The target is a cyclic nucleotide-binding domain-containing protein from Alphaproteobacteria, and the sequence used here may cover only one domain. The site is a largely helical surface, rich in leucine and valine, with polar residues among them and a loop alongside.

Target sequence: MSISVLARQLMSQEIFRGLSPLQLTEIVRQSERIVYGPGETIVEAGAAGDAAVLIVAGDAVRFLDDEPAAGLNAQAIGTGSLLSELAMLVEHEHGATVVAHTTVRALRITRAGLHAQMLDDPDLAGHFVDRITERLNRVADELRRIDHALLVTEGVPAPA

Starting minibinder: RYFKLIEALVELLELMEDILNNGGSESEYRKVRSAFEILDRWARAVDEDDEEAIEEDEAEFDRIIRSR

The two are predicted to dock like this:
Amino acid sequence: MSISVLARQLMSQEIFRGLSPLQLTEIVRQSERIVYGPGETIVEAGAAGDAAVLIVAGDAVRFLDDEPAAGLNAQAIGTGSLLSELAMLVEHEHGATVVAHTTVRALRITRAGLHAQMLDDPDLAGHFVDRITERLNRVADELRRIDHALLVTEGVPAPA
Amino acid sequence: RYFKLIEALVELLELMEDILNNGGSESEYRKVRSAFEILDRWARAVDEDDEEAIEEDEAEFDRIIRSR
Repeated sequence: MSISVLARQLMSQEIFRGLSPLQLTEIVRQSERIVYGPGETIVEAGAAGDAAVLIVAGDAVRFLDDEPAAGLNAQAIGTGSLLSELAMLVEHEHGATVVAHTTVRALRITRAGLHAQMLDDPDLAGHFVDRITERLNRVADELRRIDHALLVTEGVPAPA
Repeated sequence: RYFKLIEALVELLELMEDILNNGGSESEYRKVRSAFEILDRWARAVDEDDEEAIEEDEAEFDRIIRSR
């Protein structure tokens, strides 16, 4: 699959939205292409992740094993899913296990590669600050709605 | 300098999402409130390239996040 097609798939993800074509292309170039066979673990709950994983083709299943009392079933995961997106930015433990159901072709966006790119391109680092800040503000708004008396969350810089 | 700020933002995001999904204690809500104030100052310090303020805000964030 061409770099331009993969870059377009990245652009559809919220965390990457707004990046230039050049920035997206460079992310794809430094990423690892990997293939998982049926039954192989793509991400394991509780393990420290070192990359985000974009499903390019194939089907996988996510198990929500941290909620046994809830009776949660496996979730279908398909093309265009970005797994463990925070693991490409910081050391981050996976919350759920994802296993390939068919042969899965994936792009691993490694933290090491992305950090190297951010050192050469500070605007990329600023982009991720903005996207995470936006998500923070959305979660803060939801918390404020539930427990307004206990949470006053303002002043986190708005994205440009 | 951006890396430490990104780490702090993610750490706060995860705490807030945990509170949203599972409920939180009063001390956890105080921690979130304090951490937001620090991150707001820290982000401005980074934008202004104020190395002394960055160092102070990073240290203060670490103290708040690791407190009880």

The binder had 68 residues, so every higher residue number below belongs to the target. Its first helix lay along the target from H115 to L143 and also reached L86 and the loop residues V90 and H92. Its second helix contributed Y29 and F36. All structures and binding outcomes described here were computed, not measured. In each trial, a script applied mutations to the best design so far, called the baseline.

## Trial 1

L13Q + M16E changed two residues in the first helix. L13 had rested against target R135 and L136, and M16 against L136, V139, A140 and L143. The variant was predicted to bind much more weakly. Q13 kept only L136, E16 lost A140, and binder E17 left V139. Placing polar groups against this hydrophobic patch probably cost them their water with little in return.

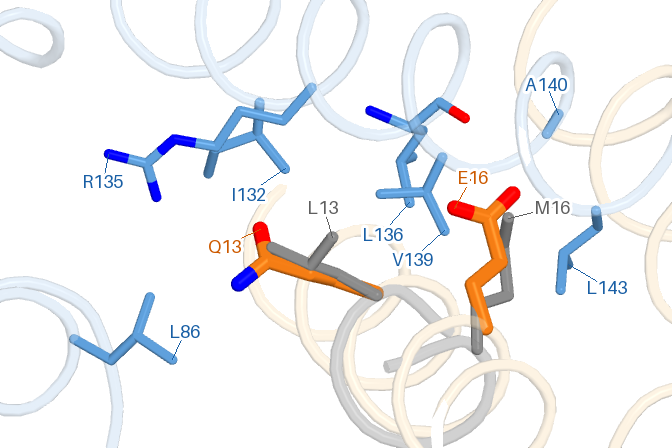
L13Q + M16E near target R135, L136, V139 and L143, with old side chains gray, new ones orange and target residues blue. Dashes in these pictures mark polar contacts in a single prediction; a bond that most other predictions lack is treated as absent in the text.

## Trial 2

In V10I + F36Y, the original valine touched target L86 and V90, and the phenylalanine L136 and A140. This design was predicted to bind more tightly and became the baseline. I10, one carbon larger, added L89 and I132. Y36 stayed on L136 and traded A140 for a hydrogen bond to N137. Fuller packing, the new bond or both could explain the gain.

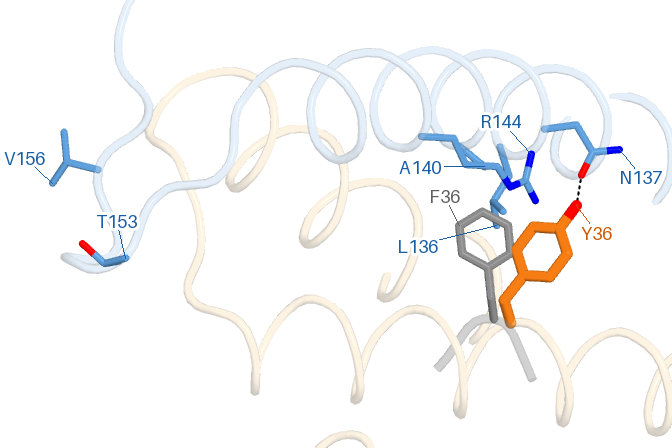
F36Y beside target L136, N137 and A140.

## Trial 3

M16N + A43V + D49G replaced the methionine on the L136 to L143 patch and two residues without lasting target contacts. Predicted binding was much weaker. N16 held only V139 and L143, although binder Y29 gained L150. Lost hydrophobic coverage is a plausible cause, but V43 and G49, still off the interface, might have affected the fold.

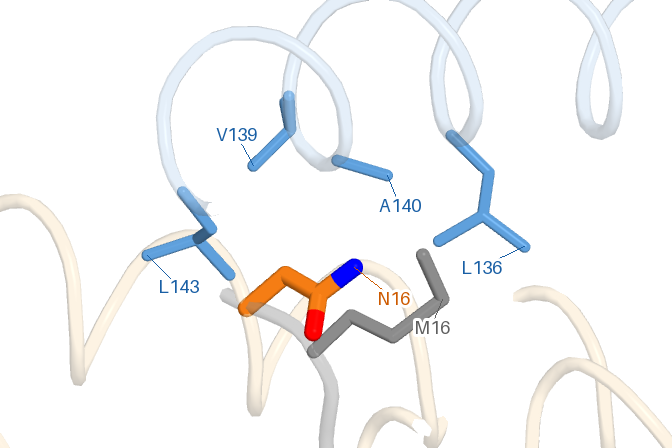
M16N with target L136, V139, A140 and L143.

## Trial 4

F3Y + L13Y + I19M spanned the first helix. F3 had touched target H115, M118 and L119, L13 had met R135, L136 and V139, and I19 had leaned on L143. The result was predicted to bind more weakly. Y13 kept its partners, but Y3 retained only H115 and M19 merely grazed L143. Looser packing at the helix ends or extra bulk in the middle may have been responsible.

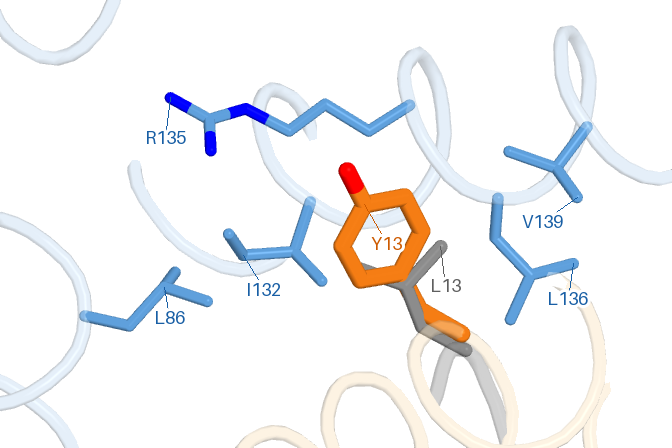
L13Y among target I132, R135, L136 and V139.

## Trial 5

L13F + L39E altered the leucine on target R135, L136 and V139, and another that only brushed L136. Binding was predicted to weaken. Both new residues kept the old contacts, which therefore offer no explanation. An aromatic ring may fit position 13 poorly, or a charge may be unwelcome at 39.

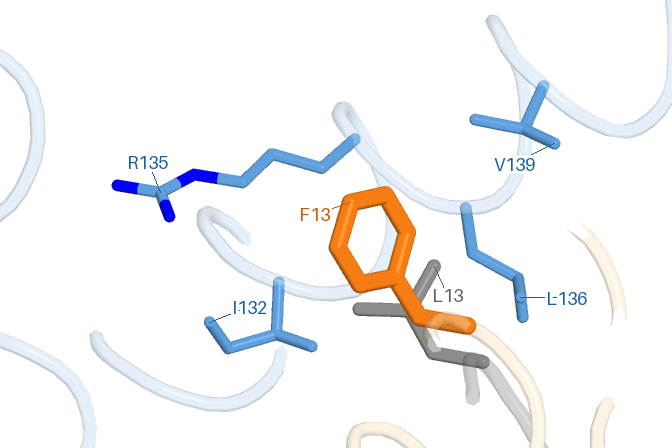
L13F facing target I132, R135, L136 and V139.

## Trial 6

Before I6T + G24M + Y36Q, I6 sat on target V129, the loop residue G24 had no lasting partner, and Y36 engaged L136 and N137. The mutant was predicted to bind far more weakly. T6 touched L89 instead of V129, and Q36 lost the N137 hydrogen bond. M24 reached L143 and D147, apparently too little to offset smaller, more polar residues at the other two positions.

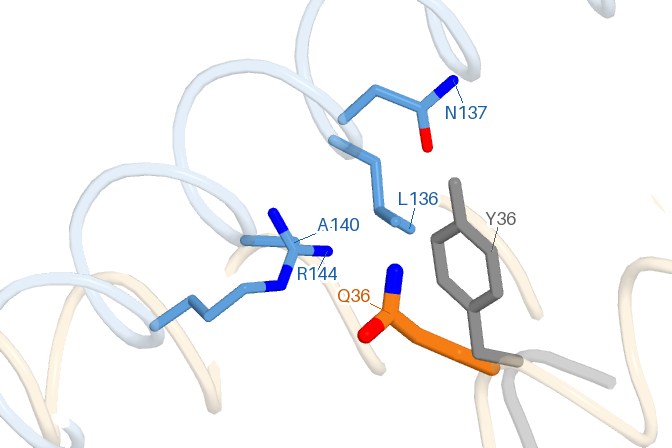
Y36Q near target L136, N137, A140 and R144.

## Trial 7

F3I + M16N changed the ring on target H115, M118 and L119 and the methionine on the hydrophobic patch. Much weaker binding was predicted. I3 lost M118, and N16 was left with L143 alone. Shrinking both side chains probably reduced the nonpolar surface buried in two separate places.

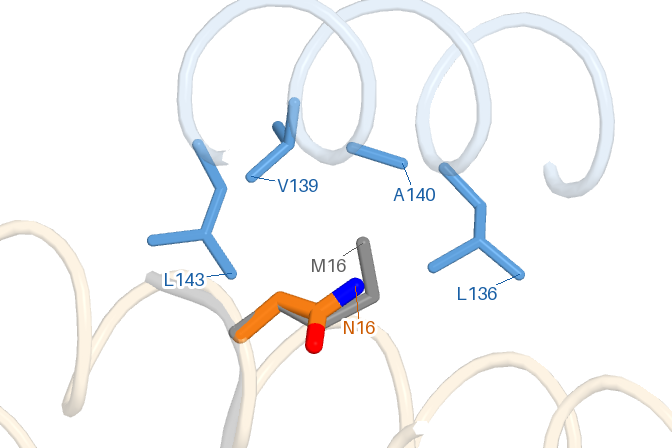
M16N opposite target L136, V139, A140 and L143.

## Trial 8

I6T + E17Q + G24V replaced residues touching target V129 and V139, respectively, and the loop glycine. This combination was predicted to bind much more weakly. Q17 kept V139 and V24 found no lasting partner, while T6 again switched to L89 and binder Y2 also lost V129. The mutation shared with trial 6 suggests that threonine is too small or polar at position 6, though it was never tested alone.

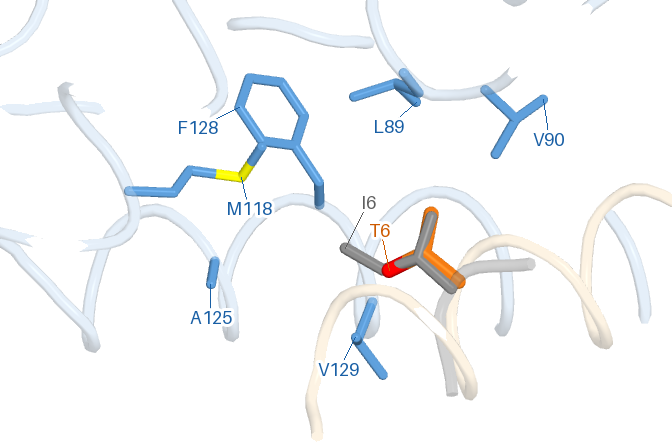
I6T amid target L89, M118, F128 and V129.

## Trial 9

Y2E + G24Q exchanged the tyrosine lying across target A125, G126 and V129, along with the loop glycine. Predicted binding became far weaker. E2 touched only A125, and Q24 skimmed I146 and L150. A carboxylate may be poorly suited to the uncharged surface that the ring had covered.

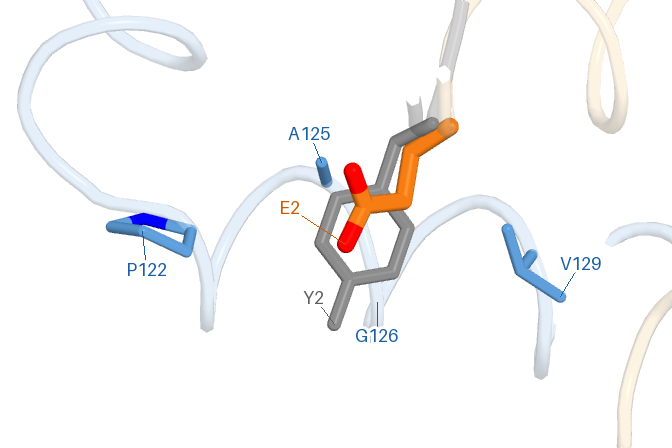
Y2E beside target P122, A125, G126 and V129.

## Trial 10

Y2L + E14D + I19V involved the same tyrosine, the glutamate hydrogen-bonded to target H92, and the isoleucine on L143. The variant was predicted to bind about as tightly as the baseline, which was retained. D14 kept the hydrogen bond and V19 kept L143. L2 touched only A125, just as E2 had, so the drop in trial 9 may reflect the charge, or G24Q, more than the missing ring.

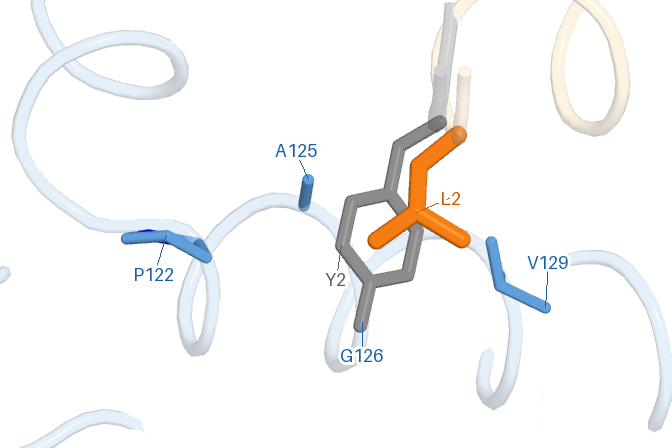
Y2L with target P122, A125, G126 and V129.

## Trial 11

F3I + M16N + D40M combined the trial 7 mutations, at residues facing target H115 to L119 and L136 to L143, with one at D40, which had no lasting target contact. The design was predicted to bind more tightly, and all three mutations entered the baseline. I3 touched only H115, and N16 only V139 and L143. However, M40 reached from the second helix to T133, and binder L9 gained I132 and T133.

Because D40M was the only difference from trial 7, it accounts for the reversal. Replacing a charge with a flexible nonpolar chain probably extended the packed interface. Nothing here shows that F3I or M16N helped.

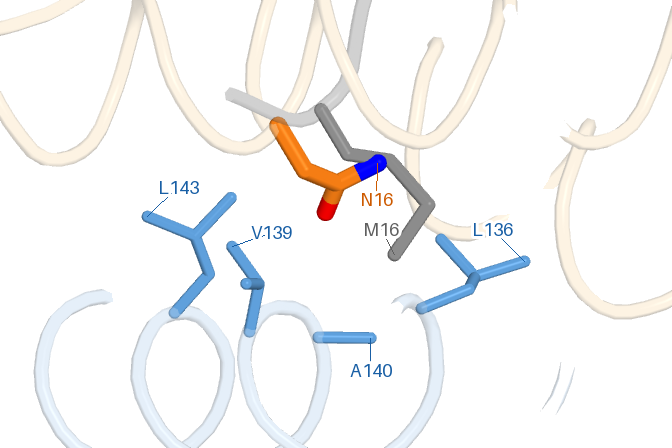
M16N alongside target L136, V139, A140 and L143.

## Trial 12

In E26K + Y36L, the glutamate had no lasting target contact, while the tyrosine touched L136 and A140 and hydrogen-bonded to N137. The pair was predicted to bind much more weakly. L36 kept only L136, and K26 found no partner. Binder L9 lost T133, and binder R33 lost a salt bridge to D147 and ended up near the like-charged R144. The tyrosine may help seat the second helix, though the charge reversal could also have contributed.

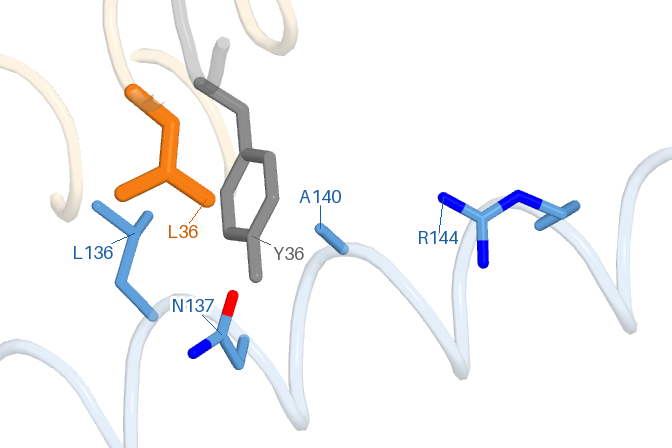
Y36L facing target L136, N137, A140 and R144.

## Trial 13

I6L + E14D + L20A changed the partners of target V129, of H92, and of E142 and L143, respectively. Weaker binding was predicted. L6 added F128 and D14 maintained its hydrogen bond, but A20 scarcely reached L143. Alanine's short side chain seems the likeliest cause.

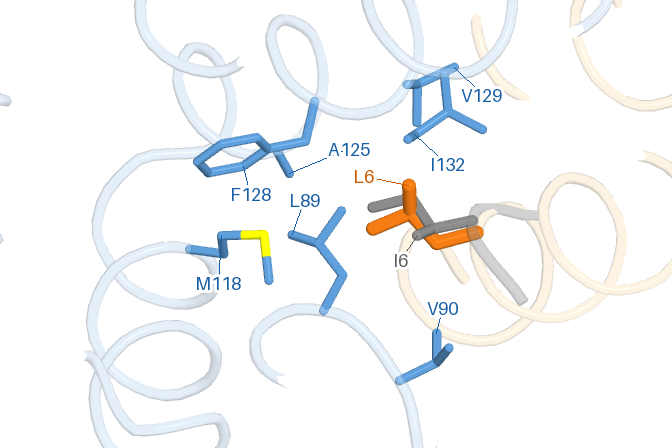
I6L near target M118, F128, V129 and I132.

## Trial 14

E14Q + E17D + I19T replaced residues touching target H92, V139 and L143, in that order. The mutant was predicted to bind far more weakly. Q14 still hydrogen-bonded to H92 and gained L86, but D17 and T19 made no lasting contact. Binder L13 also lost V139, L20 lost L143 and L9 lost T133, suggesting that the shorter side chains loosened the helix beyond their own positions.

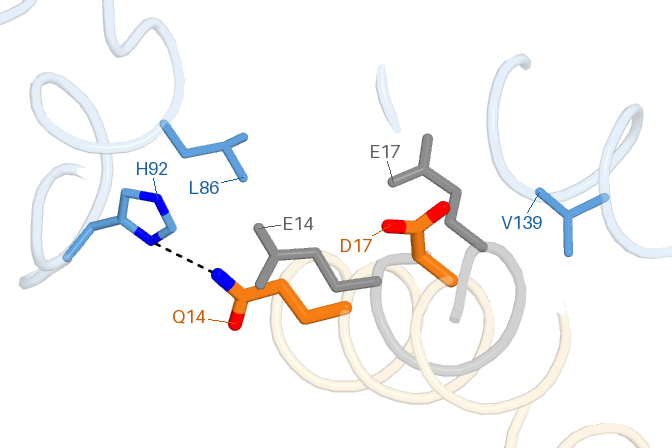
E14Q + E17D with target L86, H92 and V139.

## Trial 15

Before I3L + L20N + Y29R, I3 touched target H115, L20 met E142 and L143, and Y29 lay on L143 and D147. Predicted binding weakened sharply. L3 added M118 and L119, but N20 only grazed E142, and R29 only brushed L143 and I146. Losing the hydrophobic cover over L143 probably outweighed any gain at position 3.

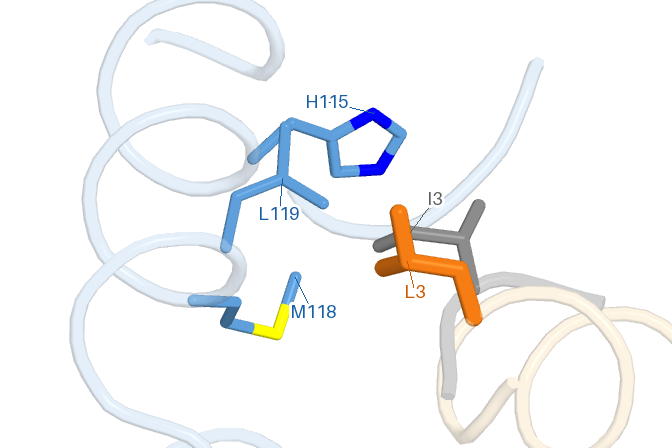
I3L beside target H115, M118 and L119.

## Trial 16

I6L + D47K + I65M altered the isoleucine on target V129 and two residues off the interface, in the second and third helices. Predicted binding was essentially unchanged, so the baseline stayed. K47 and M65 remained without partners. L6 added M118 and F128 while binder L9 lost I132, perhaps an even exchange of packing.

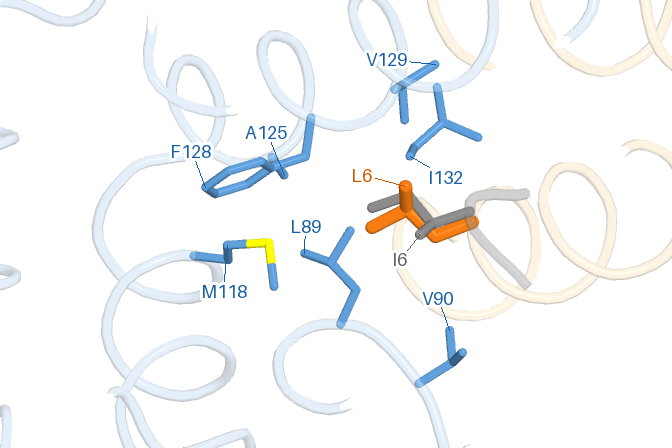
I6L among target M118, F128, V129 and I132.

## Trial 17

I6L + E14D + E26R changed the partners of target V129 and H92 and a glutamate off the interface. This design was predicted to bind about as tightly as the baseline and was not kept. L6 and L9 behaved as in trial 16, D14 held H92, and R26 had no lasting contact. Trial 13 shared the first two mutations, which strengthens the case against L20A. Tolerance of a positive charge at 26 likewise points toward Y36L in trial 12.

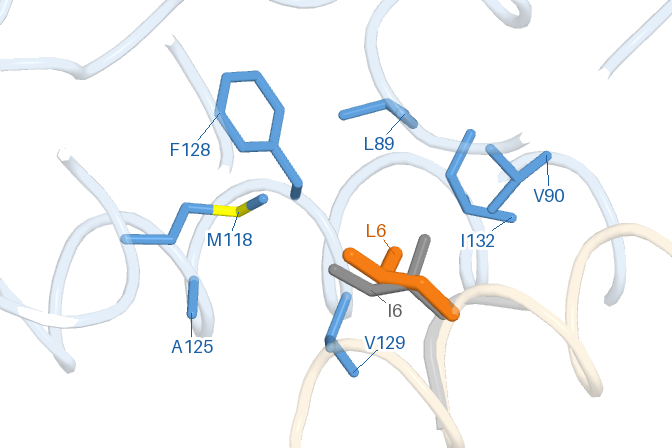
I6L with target L89, M118, F128 and V129.

## Trial 18

I3L + E14R + Y36F replaced the isoleucine on target H115 and the residues hydrogen-bonded to H92 and N137. The variant was predicted to bind more weakly. L3 gained M118, and R14 still bonded to H92 but no longer packed against it. F36 touched L136, N137 and A140 without the hydrogen bond. This fits a useful role for the tyrosine hydroxyl, though the trial did not isolate it.

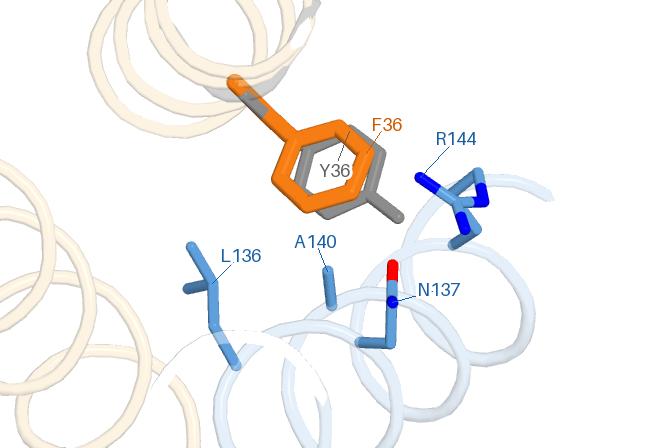
Y36F opposite target L136, N137, A140 and R144.

## Trial 19

In L5M + I10S + N16S, the leucine had touched target V129, the isoleucine L86, L89, V90 and I132, and the asparagine V139 and L143. Much weaker binding was predicted. M5 kept its contact, but S10 retained only V90 and S16 only V139. Serine was probably too small and polar to cover these hydrophobic surfaces.

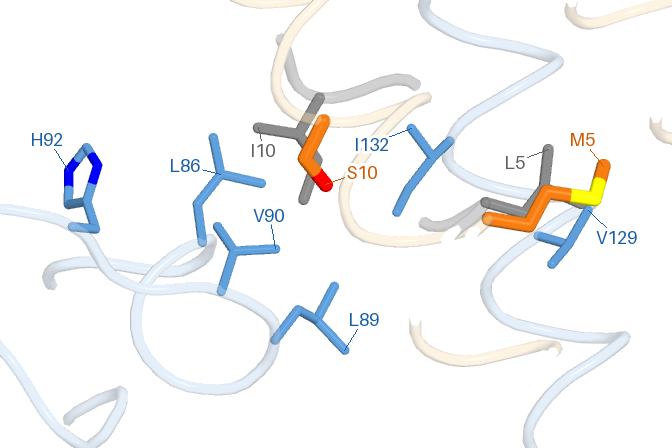
L5M + I10S near target L86, L89, V90, V129 and I132.

## The resulting design

The best design overall came from trial 11 and carried F3I + V10I + M16N + F36Y + D40M. It was predicted to bind more tightly than the starting design, with a confidently modelled interface.

Final sequence: RYIKLIEALIELLELNEDILNNGGSESEYRKVRSAYEILMRWARAVDEDDEEAIEEDEAEFDRIIRSR

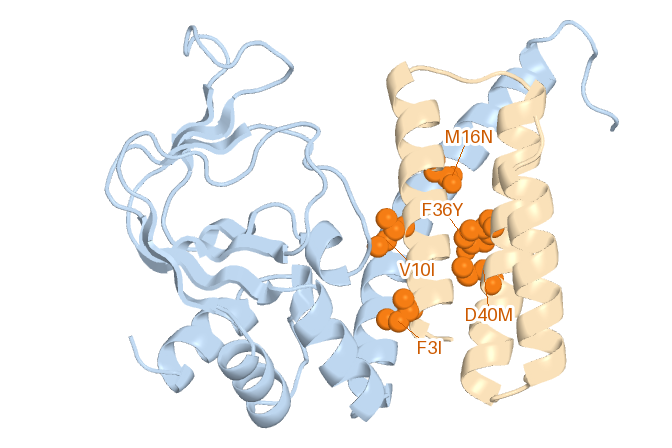
The final complex, with the target pale blue, the binder pale orange and side chains that differ from the start as orange spheres.

The predictions favor a continuous hydrophobic face on the binder's first helix. That means isoleucine or leucine at 6 against target V129, isoleucine at 10 among L86, L89, V90 and I132, leucine at 13 against L136 and V139, and leucine at 20 against L143. At position 14, either glutamate or aspartate can hydrogen-bond to H92. On the second helix, they favor tyrosine at 36, which combines packing with a hydrogen bond to N137, and methionine at 40 against T133, the one benefit traced to a single mutation. Binder Y29 and R33 complete the modelled interface around D147.

The predictions disfavor designs with small polar residues at 6 or 10, glutamine or aromatic rings at 13, shortened side chains across 17, 19 and 20, glutamate at 2, or a nonaromatic residue at 36, although each came with other mutations. Polar residues at 16 also call for caution, since asparagine appeared in an improved design only alongside M40.